# A nanobody against a YbaB/EbfC family protein

The starting design is a 113-residue nanobody that sits against the strands and loops of a YbaB/EbfC family DNA-binding protein from Nocardia camponoti, with its CDR3 reaching a nearby helix. All structures and binding outcomes here are computer predictions, not measurements.

Target sequence: MSAGEWRPDASEEARIEQVNAQMDAIRGSAFAADGSLSIETDLTGRITSLWIAEWAMDQHGPGALARLLRERHSAALRDARQTAENTFEGVRGV

Starting nanobody: QVQLQESGGGLVQPGGSLRLSCAASGTNAGIEAAGWYRQAPGKERELVASIFFGDKTYYAESVEGRFTISRDNVKNTLYLQMNSLKPEDTAMYYCRDYVRDSWGQGTQVTVSS

Structure prediction before any mutation:
Amino acid sequence: MSAGEWRPDASEEARIEQVNAQMDAIRGSAFAADGSLSIETDLTGRITSLWIAEWAMDQHGPGALARLLRERHSAALRDARQTAENTFEGVRGV
Amino acid sequence: QVQLQESGGGLVQPGGSLRLSCAASGTNAGIEAAGWYRQAPGKERELVASIFFGDKTYYAESVEGRFTISRDNVKNTLYLQMNSLKPEDTAMYYCRDYVRDSWGQGTQVTVSS
Repeated sequence: MSAGEWRPDASEEARIEQVNAQMDAIRGSAFAADGSLSIETDLTGRITSLWIAEWAMDQHGPGALARLLRERHSAALRDARQTAENTFEGVRGV
Repeated sequence: QVQLQESGGGLVQPGGSLRLSCAASGTNAGIEAAGWYRQAPGKERELVASIFFGDKTYYAESVEGRFTISRDNVKNTLYLQMNSLKPEDTAMYYCRDYVRDSWGQGTQVTVSS
């Protein structure tokens, strides 16, 4: 390794991997107030869980249900990001 | 077919506590996704708290920190622990099973000096 290059040592690499694993495990959730659906995402917005009540289509119809799902997905992602902010607050202070 | 029956309501002084129960009968399936709603005289029915799969919970802002929703799937019962009760909490309280879209008949909670 040339003198002008820096690399993290094995201990720093393990800490970086732990932080990345913690971030990958973070989930956010949101729920419809009428109980018709729940949704969970990771930090990238990937849906990791979705439940829609069998009666939800009859109550909302497809258009309104789709709009509700989009809005609740955005809320779940905001919740995931808030959890990340709370979990890693001390990291920023370093 | 599921029948829901609330109990545990009553008259209590401000600052007091009550625990509401909602017993499910008619099936051996547990309570999977459910919630508590309340309706005060002259007002619309409002969501108080929900519990979903994985014990994920939601609380209305007006009750957060004071109320706790829980369930016991051995007893097929949903609970609402209500602490630090205020006169504004006076209402008829209803449980709802979201999976089966069933409502209970309600139990009255009155917070008055």

Numbering is sequential along each chain and follows no antibody scheme. The target offers three aromatic side chains: Phe31 and Trp51 on strands, and Trp55 on the helix. The nanobody's CDR2 covers the first two and its CDR3 the latter two, while framework residues Tyr37 and Leu47 hold the target's loop at Ala33.

Each mutant carries one or more swaps in the template, meaning the best nanobody so far.

## Around the target's two tryptophans

The first mutant combines p.Phe53Gln, p.Thr57Trp and p.Tyr98Leu. In CDR2, Phe53 rests on target Trp51 and Thr57 grazes target Phe31. In CDR3, Tyr98 lies against target Gly35 and Trp51 and makes a backbone hydrogen bond to target Trp55. Carrying these swaps, the modelled complex appears far less stable than with the template, which stays. No reliable pose emerges. Removing two rings from target Trp51 is a plausible cause, though the bulky new tryptophan may also interfere.

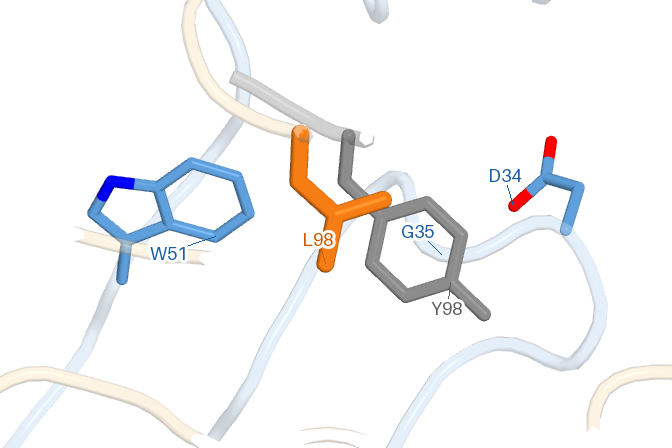
The p.Tyr98Leu swap beside target Asp34, Gly35 and Trp51, with the old side chain in gray, the new one in orange and target residues in blue. These views use one predicted model apiece and draw its polar contacts as dashes; the discussion ignores those that don't recur across predictions.

Next come p.Ala33Asn, p.Arg96Lys and p.Val99Thr. The nanobody's Ala33, in CDR1, touches target Trp51. In CDR3, Arg96 hydrogen-bonds to the backbone of target Asp34 and leans on target Trp55, while Val99 skims both tryptophans. Predicted binding after these swaps is stronger, and the mutant becomes the template. Asn33 and Thr99 keep their predecessors' contacts, and Lys96 keeps the hydrogen bond but leaves target Trp55. The contacts do not explain the gain, and no single swap can be credited.

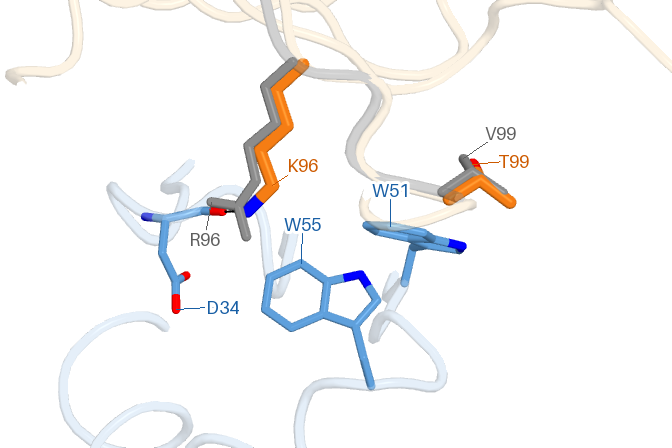
The p.Arg96Lys and p.Val99Thr swaps with target Asp34, Trp51 and Trp55.

## CDR2 on the target's strands

The single swap p.Phe52Tyr adds a hydroxyl to a CDR2 ring nestled against target Phe31, Ser38 and Trp51. Judged against the template, it confers improved predicted binding and is carried forward. Tyr52 keeps those neighbours and, in this model, also reaches target Leu37. Tyrosine probably suits the site because it preserves aromatic packing while offering a polar tip to a surface that includes serine and backbone groups.

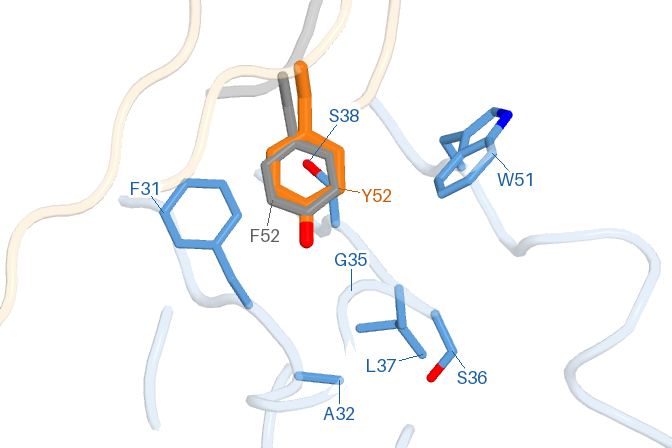
The p.Phe52Tyr swap among target residues including Phe31, Leu37, Ser38 and Trp51.

Another mutant joins p.Tyr52Ser, p.Tyr58Ile and p.Lys96Tyr. The nanobody's Tyr52 fills the site just described, Tyr58 in CDR2 lies on target Phe31, and Lys96 bonds to the backbone of target Asp34. With these swaps, the predicted complex appears much less stable, and the template is unchanged. The mutant cannot be placed with confidence. It probably suffers from losing two rings around target Phe31, the lysine's hydrogen bond, or both.

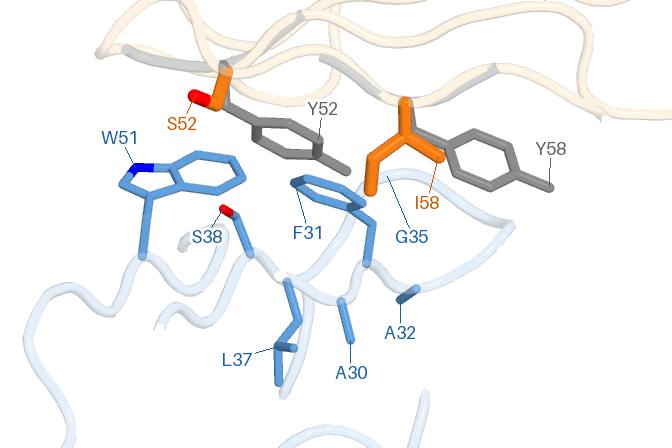
The p.Tyr52Ser and p.Tyr58Ile swaps laid onto the template's pose, near target Phe31, Ser38 and Trp51.

In p.Thr57Ile, a CDR2 threonine that only brushes target Phe31 gives way to a hydrophobic side chain. Binding after this swap is predicted to be about the same, so Thr57 stays. Ile57 makes equally slight contact, suggesting that the position buries too little surface for extra hydrophobicity to matter.

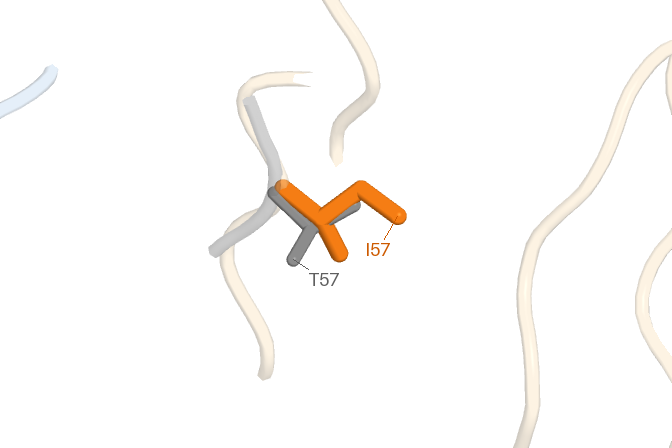
The p.Thr57Ile swap, with no target residue close enough to draw.

## CDR1 and the rim of the interface

The swap p.Ala29Ser alters a CDR1 residue with no lasting target contact. Judged against the template, it confers essentially no change in predicted binding and is not kept. Ser29 also stays clear of the target, so its hydroxyl presumably has no partner there.

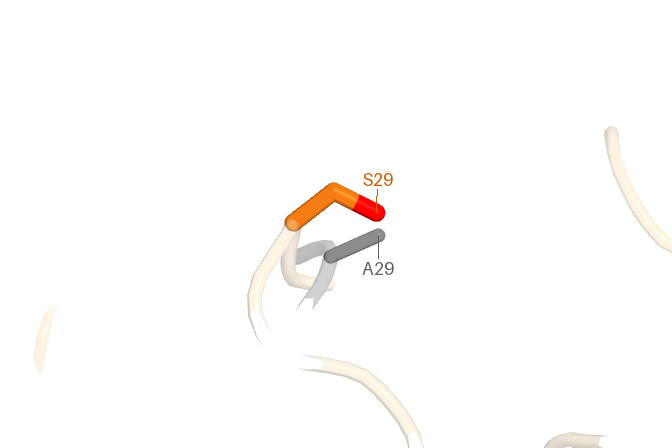
The p.Ala29Ser swap, with no target residue near enough to show.

The next mutant carries p.Ile31Leu, p.Thr99Val and p.Asp101Asn. In CDR1, Ile31 has no stable contact with the target. In CDR3, Thr99 skims target Trp51 and Trp55, and Asp101 rests on the latter. Carrying these swaps, the modelled complex appears more stable, and this becomes the template, with the original Val99 restored.

The new residues make the same contacts as the old, but nanobody Lys56 gains a hydrogen bond to target Ser49. A neutral amide may be easier to bury against tryptophan than a charged carboxylate, although the effect of Asn101 is not isolated.

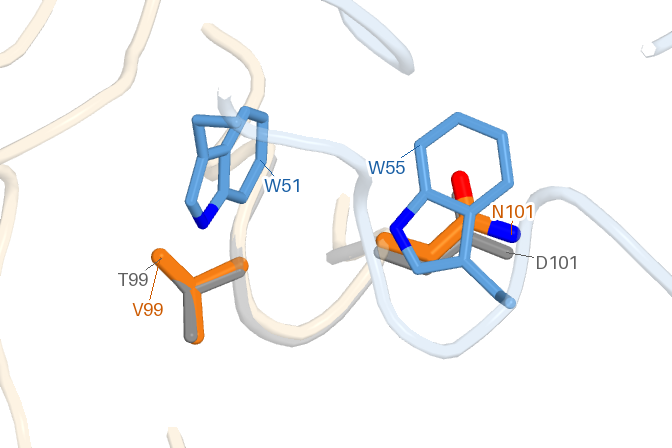
The p.Thr99Val and p.Asp101Asn swaps beside target Trp51 and Trp55.

Now p.Asn28Asp and p.Gly30Ser accompany p.Phe53Ser. Neither CDR1 residue holds the target, and in this template Phe53 only grazes target Trp51. Computed binding after these swaps is about the same, and none is adopted. None of the new residues keeps up contact with the target, so the ring at position 53 looks dispensable here.

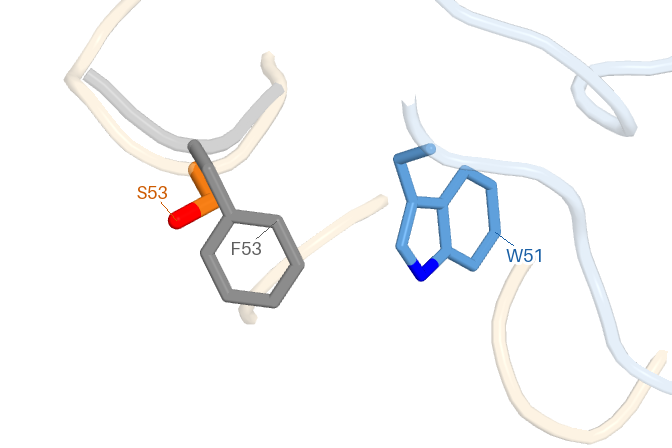
The p.Phe53Ser swap with target Trp51.

## The centre of the interface

One mutant brings together p.Tyr52Thr, p.Phe53Tyr and p.Tyr98His. The nanobody's Tyr52 contacts target Phe31, Ser38 and Trp51, Phe53 brushes that tryptophan, and Tyr98 lies against both it and target Gly35. Judged against the template, these swaps confer greatly diminished predicted binding and are dropped.

Thr52 only skims target Ser38. His98 retains target Gly35 and the backbone bond to target Trp55 but loses target Trp51, which Tyr53 now contacts. The nanobody's Lys56 lets go of target Phe31 and Ser49, while its Leu47 and Tyr58 pick up target Phe31 and Ser29, respectively. The added contacts apparently cannot replace the packing of the two original tyrosines.

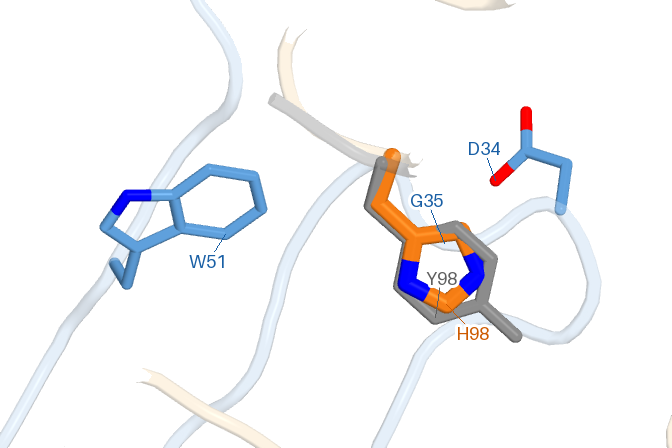
The p.Tyr98His swap near target Asp34, Gly35 and Trp51.

The swaps p.Tyr52Lys, p.Lys56Arg and p.Tyr98Glu replace the same two tyrosines on target Trp51, along with a CDR2 lysine that touches target Phe31, bonds to target Ser49 and forms a salt bridge with target Glu40. Carrying them, the predicted complex appears far less stable, so the template stands. No dependable pose is found. Arginine preserves the positive charge, so the likelier problem is putting charged groups, which are costly to bury, where rings had packed.

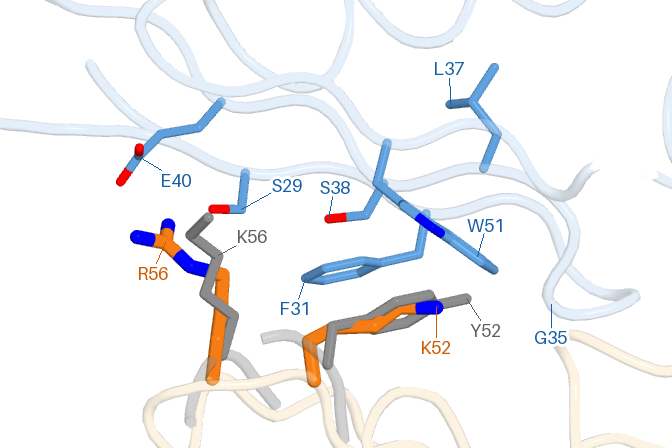
The p.Lys56Arg and p.Tyr52Lys swaps laid onto the template's pose, near target Phe31, Ser38, Glu40 and Trp51.

Within CDR3, a mutant combines p.Tyr98Arg, p.Arg100Pro and p.Asn101Asp. Tyr98 engages target Gly35, Trp51 and Trp55, Arg100 has no regular partner, and Asn101 rests on target Trp55. Binding after these swaps is predicted to be much weaker, and they are discarded.

The pose shifts. Arg98 keeps only target Trp51, and Asp101 lies near the like charge of target Glu54. Nanobody Phe53 gains target Ser38, Ser49 and Leu50, but the framework's hold on target Ala33 and the salt bridge to target Glu40 are lost. The missing ring, charge repulsion and proline's constraint on the loop could all contribute.

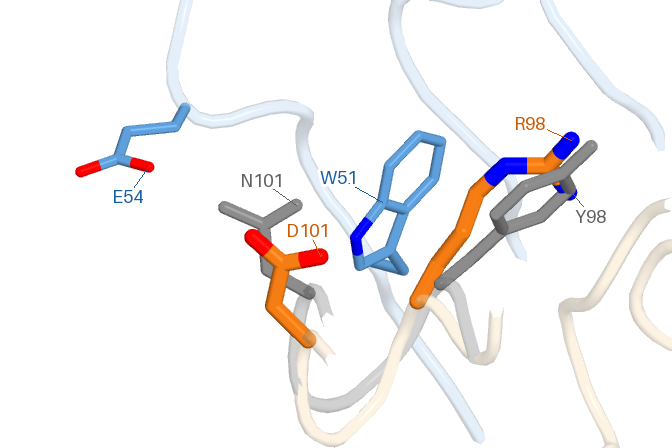
The p.Tyr98Arg and p.Asn101Asp swaps with target Trp51 and Glu54, the template laid onto the new pose.

## Across the three binding loops

On its own, p.Phe53Ser removes the CDR2 ring that lightly touches target Trp51. Judged against the template, it confers no appreciable change in predicted binding, and Phe53 stays. Ser53 has no persistent contact, which supports the idea that this ring contributes little.

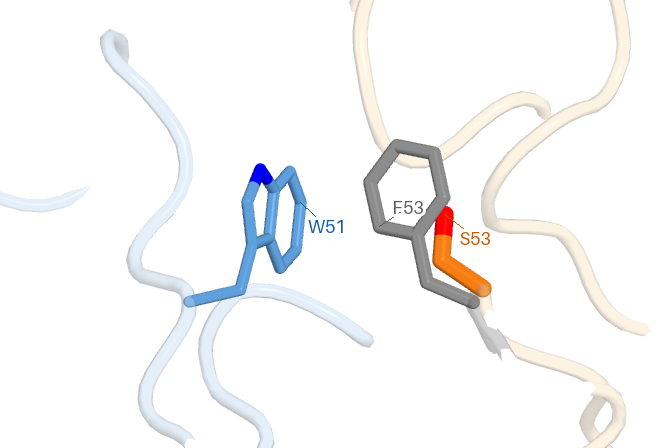
The lone p.Phe53Ser swap beside target Trp51.

The swap p.Ala29Ser returns on the current template, where Ala29 still has no hold on the target. Carrying it, the modelled complex appears about as stable as before, and the alanine is retained. Serine again finds no partner, probably because this part of CDR1 lies outside the interface.

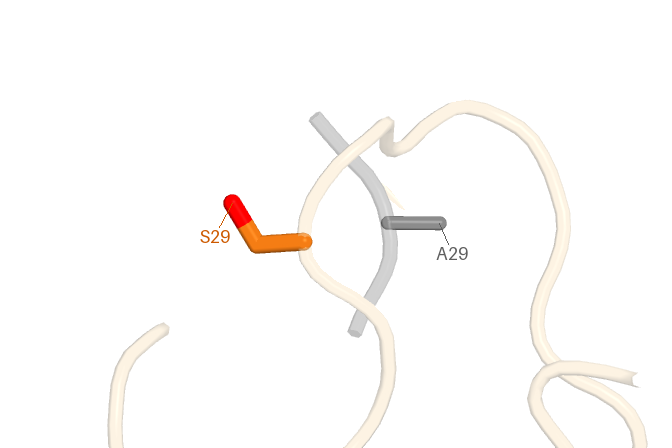
The p.Ala29Ser swap with the template laid onto the new pose and no target residue close enough to draw.

Next, p.Tyr52Phe and p.Lys96Arg restore two starting residues alongside p.Phe53Ser. Tyr52 sits against target Phe31, Ser38 and Trp51, Phe53 grazes that tryptophan, and Lys96 bonds to the backbone of target Asp34. Predicted binding after these swaps is far weaker, and the template holds.

Phe52 and Arg96 keep the same partners and Ser53 loses only a marginal touch, so the contacts do not explain the drop. Since p.Phe53Ser alone is neutral and p.Phe52Tyr alone helps, losing the tyrosine hydroxyl probably matters, with a possible further cost from Arg96.

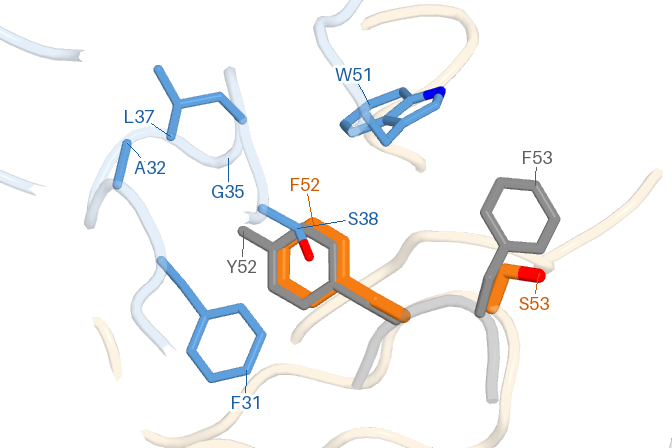
The p.Tyr52Phe and p.Phe53Ser swaps among target residues including Phe31, Ser38 and Trp51.

A mutant with p.Asn33Leu, p.Phe53Tyr and p.Asn101Thr alters all three loops. The nanobody's Asn33 rests on target Trp51, Phe53 skims it, and Asn101 lies on target Trp55. Judged against the template, the swaps confer diminished predicted binding and are not kept.

The nanobody settles differently. Leu33 touches target Ser38 and Trp51, while Thr101 merely brushes target Glu54. Tyr53 spreads across the strands, with backbone hydrogen bonds to target Ser29 and Ser38, and nanobody Lys56 finds target Ser29 and Asp79. However, Tyr52 leaves target Trp51 and the framework releases target Ala33. The new contacts seem to be worth less than those they displace.

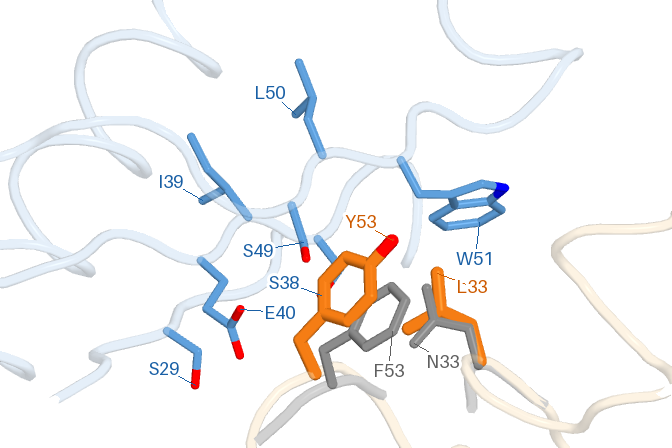
The p.Phe53Tyr and p.Asn33Leu swaps near target Ser29, Ser38, Ser49 and Trp51, the template laid onto the new pose.

The swap p.Glu32Lys reverses the charge of a CDR1 residue with no sustained target contact. Carrying it, the computed complex appears about as stable as with the template, which keeps Glu32. Lys32 does not engage the target either, which likely explains why its charge matters so little.

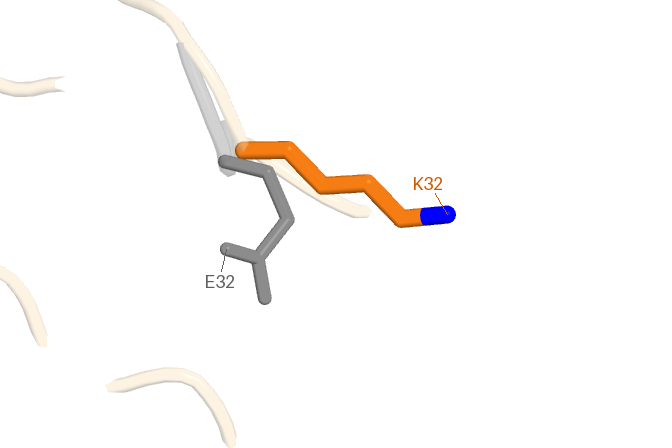
The p.Glu32Lys swap, with no target residue within drawing range.

Another mutant combines p.Tyr58Leu, p.Lys96Gly and p.Asn101Tyr. The old residues contact the target at Phe31, the Asp34 backbone and Trp55, respectively. Binding after these swaps is expected to be far weaker, and the template remains. No trustworthy pose results. Leucine lacks a flat aromatic face, glycine has no side chain to donate a hydrogen bond, and tyrosine may crowd the helix, but their separate effects are unknown.

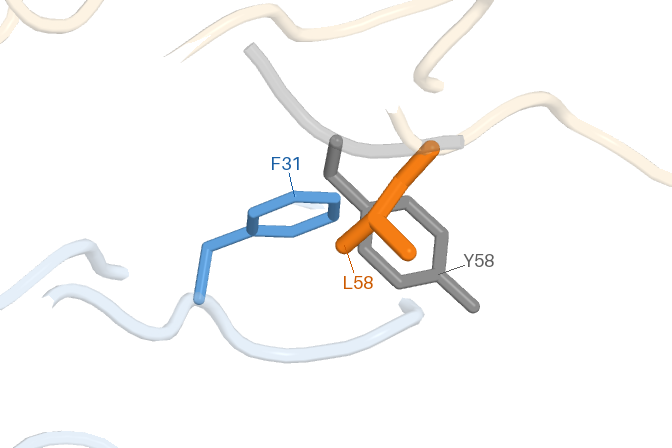
The p.Tyr58Leu swap beside target Phe31.

## What this target wants from a binder

The best design carries p.Ile31Leu, p.Ala33Asn, p.Phe52Tyr, p.Arg96Lys and p.Asp101Asn. It is predicted to bind far better than the starting nanobody, with a confidently modelled interface.

Final nanobody: QVQLQESGGGLVQPGGSLRLSCAASGTNAGLENAGWYRQAPGKERELVASIYFGDKTYYAESVEGRFTISRDNVKNTLYLQMNSLKPEDTAMYYCKDYVRNSWGQGTQVTVSS

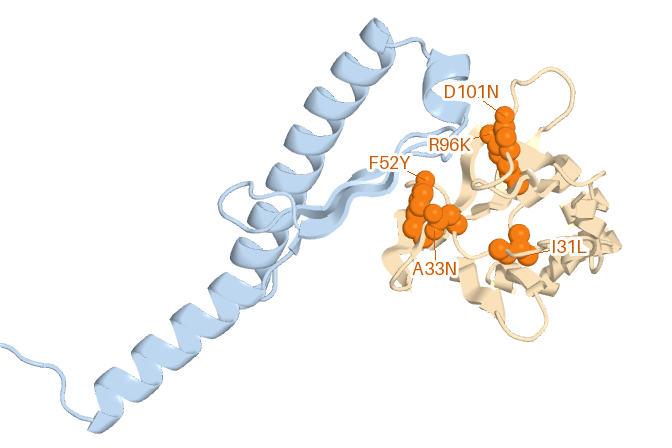
The whole final complex, with the target in pale blue, the nanobody in pale orange and side chains that differ from the start as orange spheres.

The predictions favor aromatic side chains against the target's Phe31 and Trp51, supplied by nanobody Tyr52, Tyr58 and Tyr98. Only the preference for tyrosine over phenylalanine at 52 rests on a single swap, but every mutant that puts a non-aromatic residue at one of these positions fares far worse, always alongside other changes.

Around those rings, the favored design uses polar side chains: Asn33 on target Trp51, neutral Asn101 on target Trp55, Lys56 pairing with target Glu40 and Ser49, and Lys96 bonding to the backbone of target Asp34. Framework Tyr37 and Leu47 secure target Ala33 through a hydrogen bond and packing. Nanobody positions 28, 29, 30, 32, 53 and 57 each tolerate a swap without predicted gain.

The predictions argue against replacing the central tyrosines with small, aliphatic or charged residues, and against adding contacts on the strands at the cost of the framework's grip on the target's loop.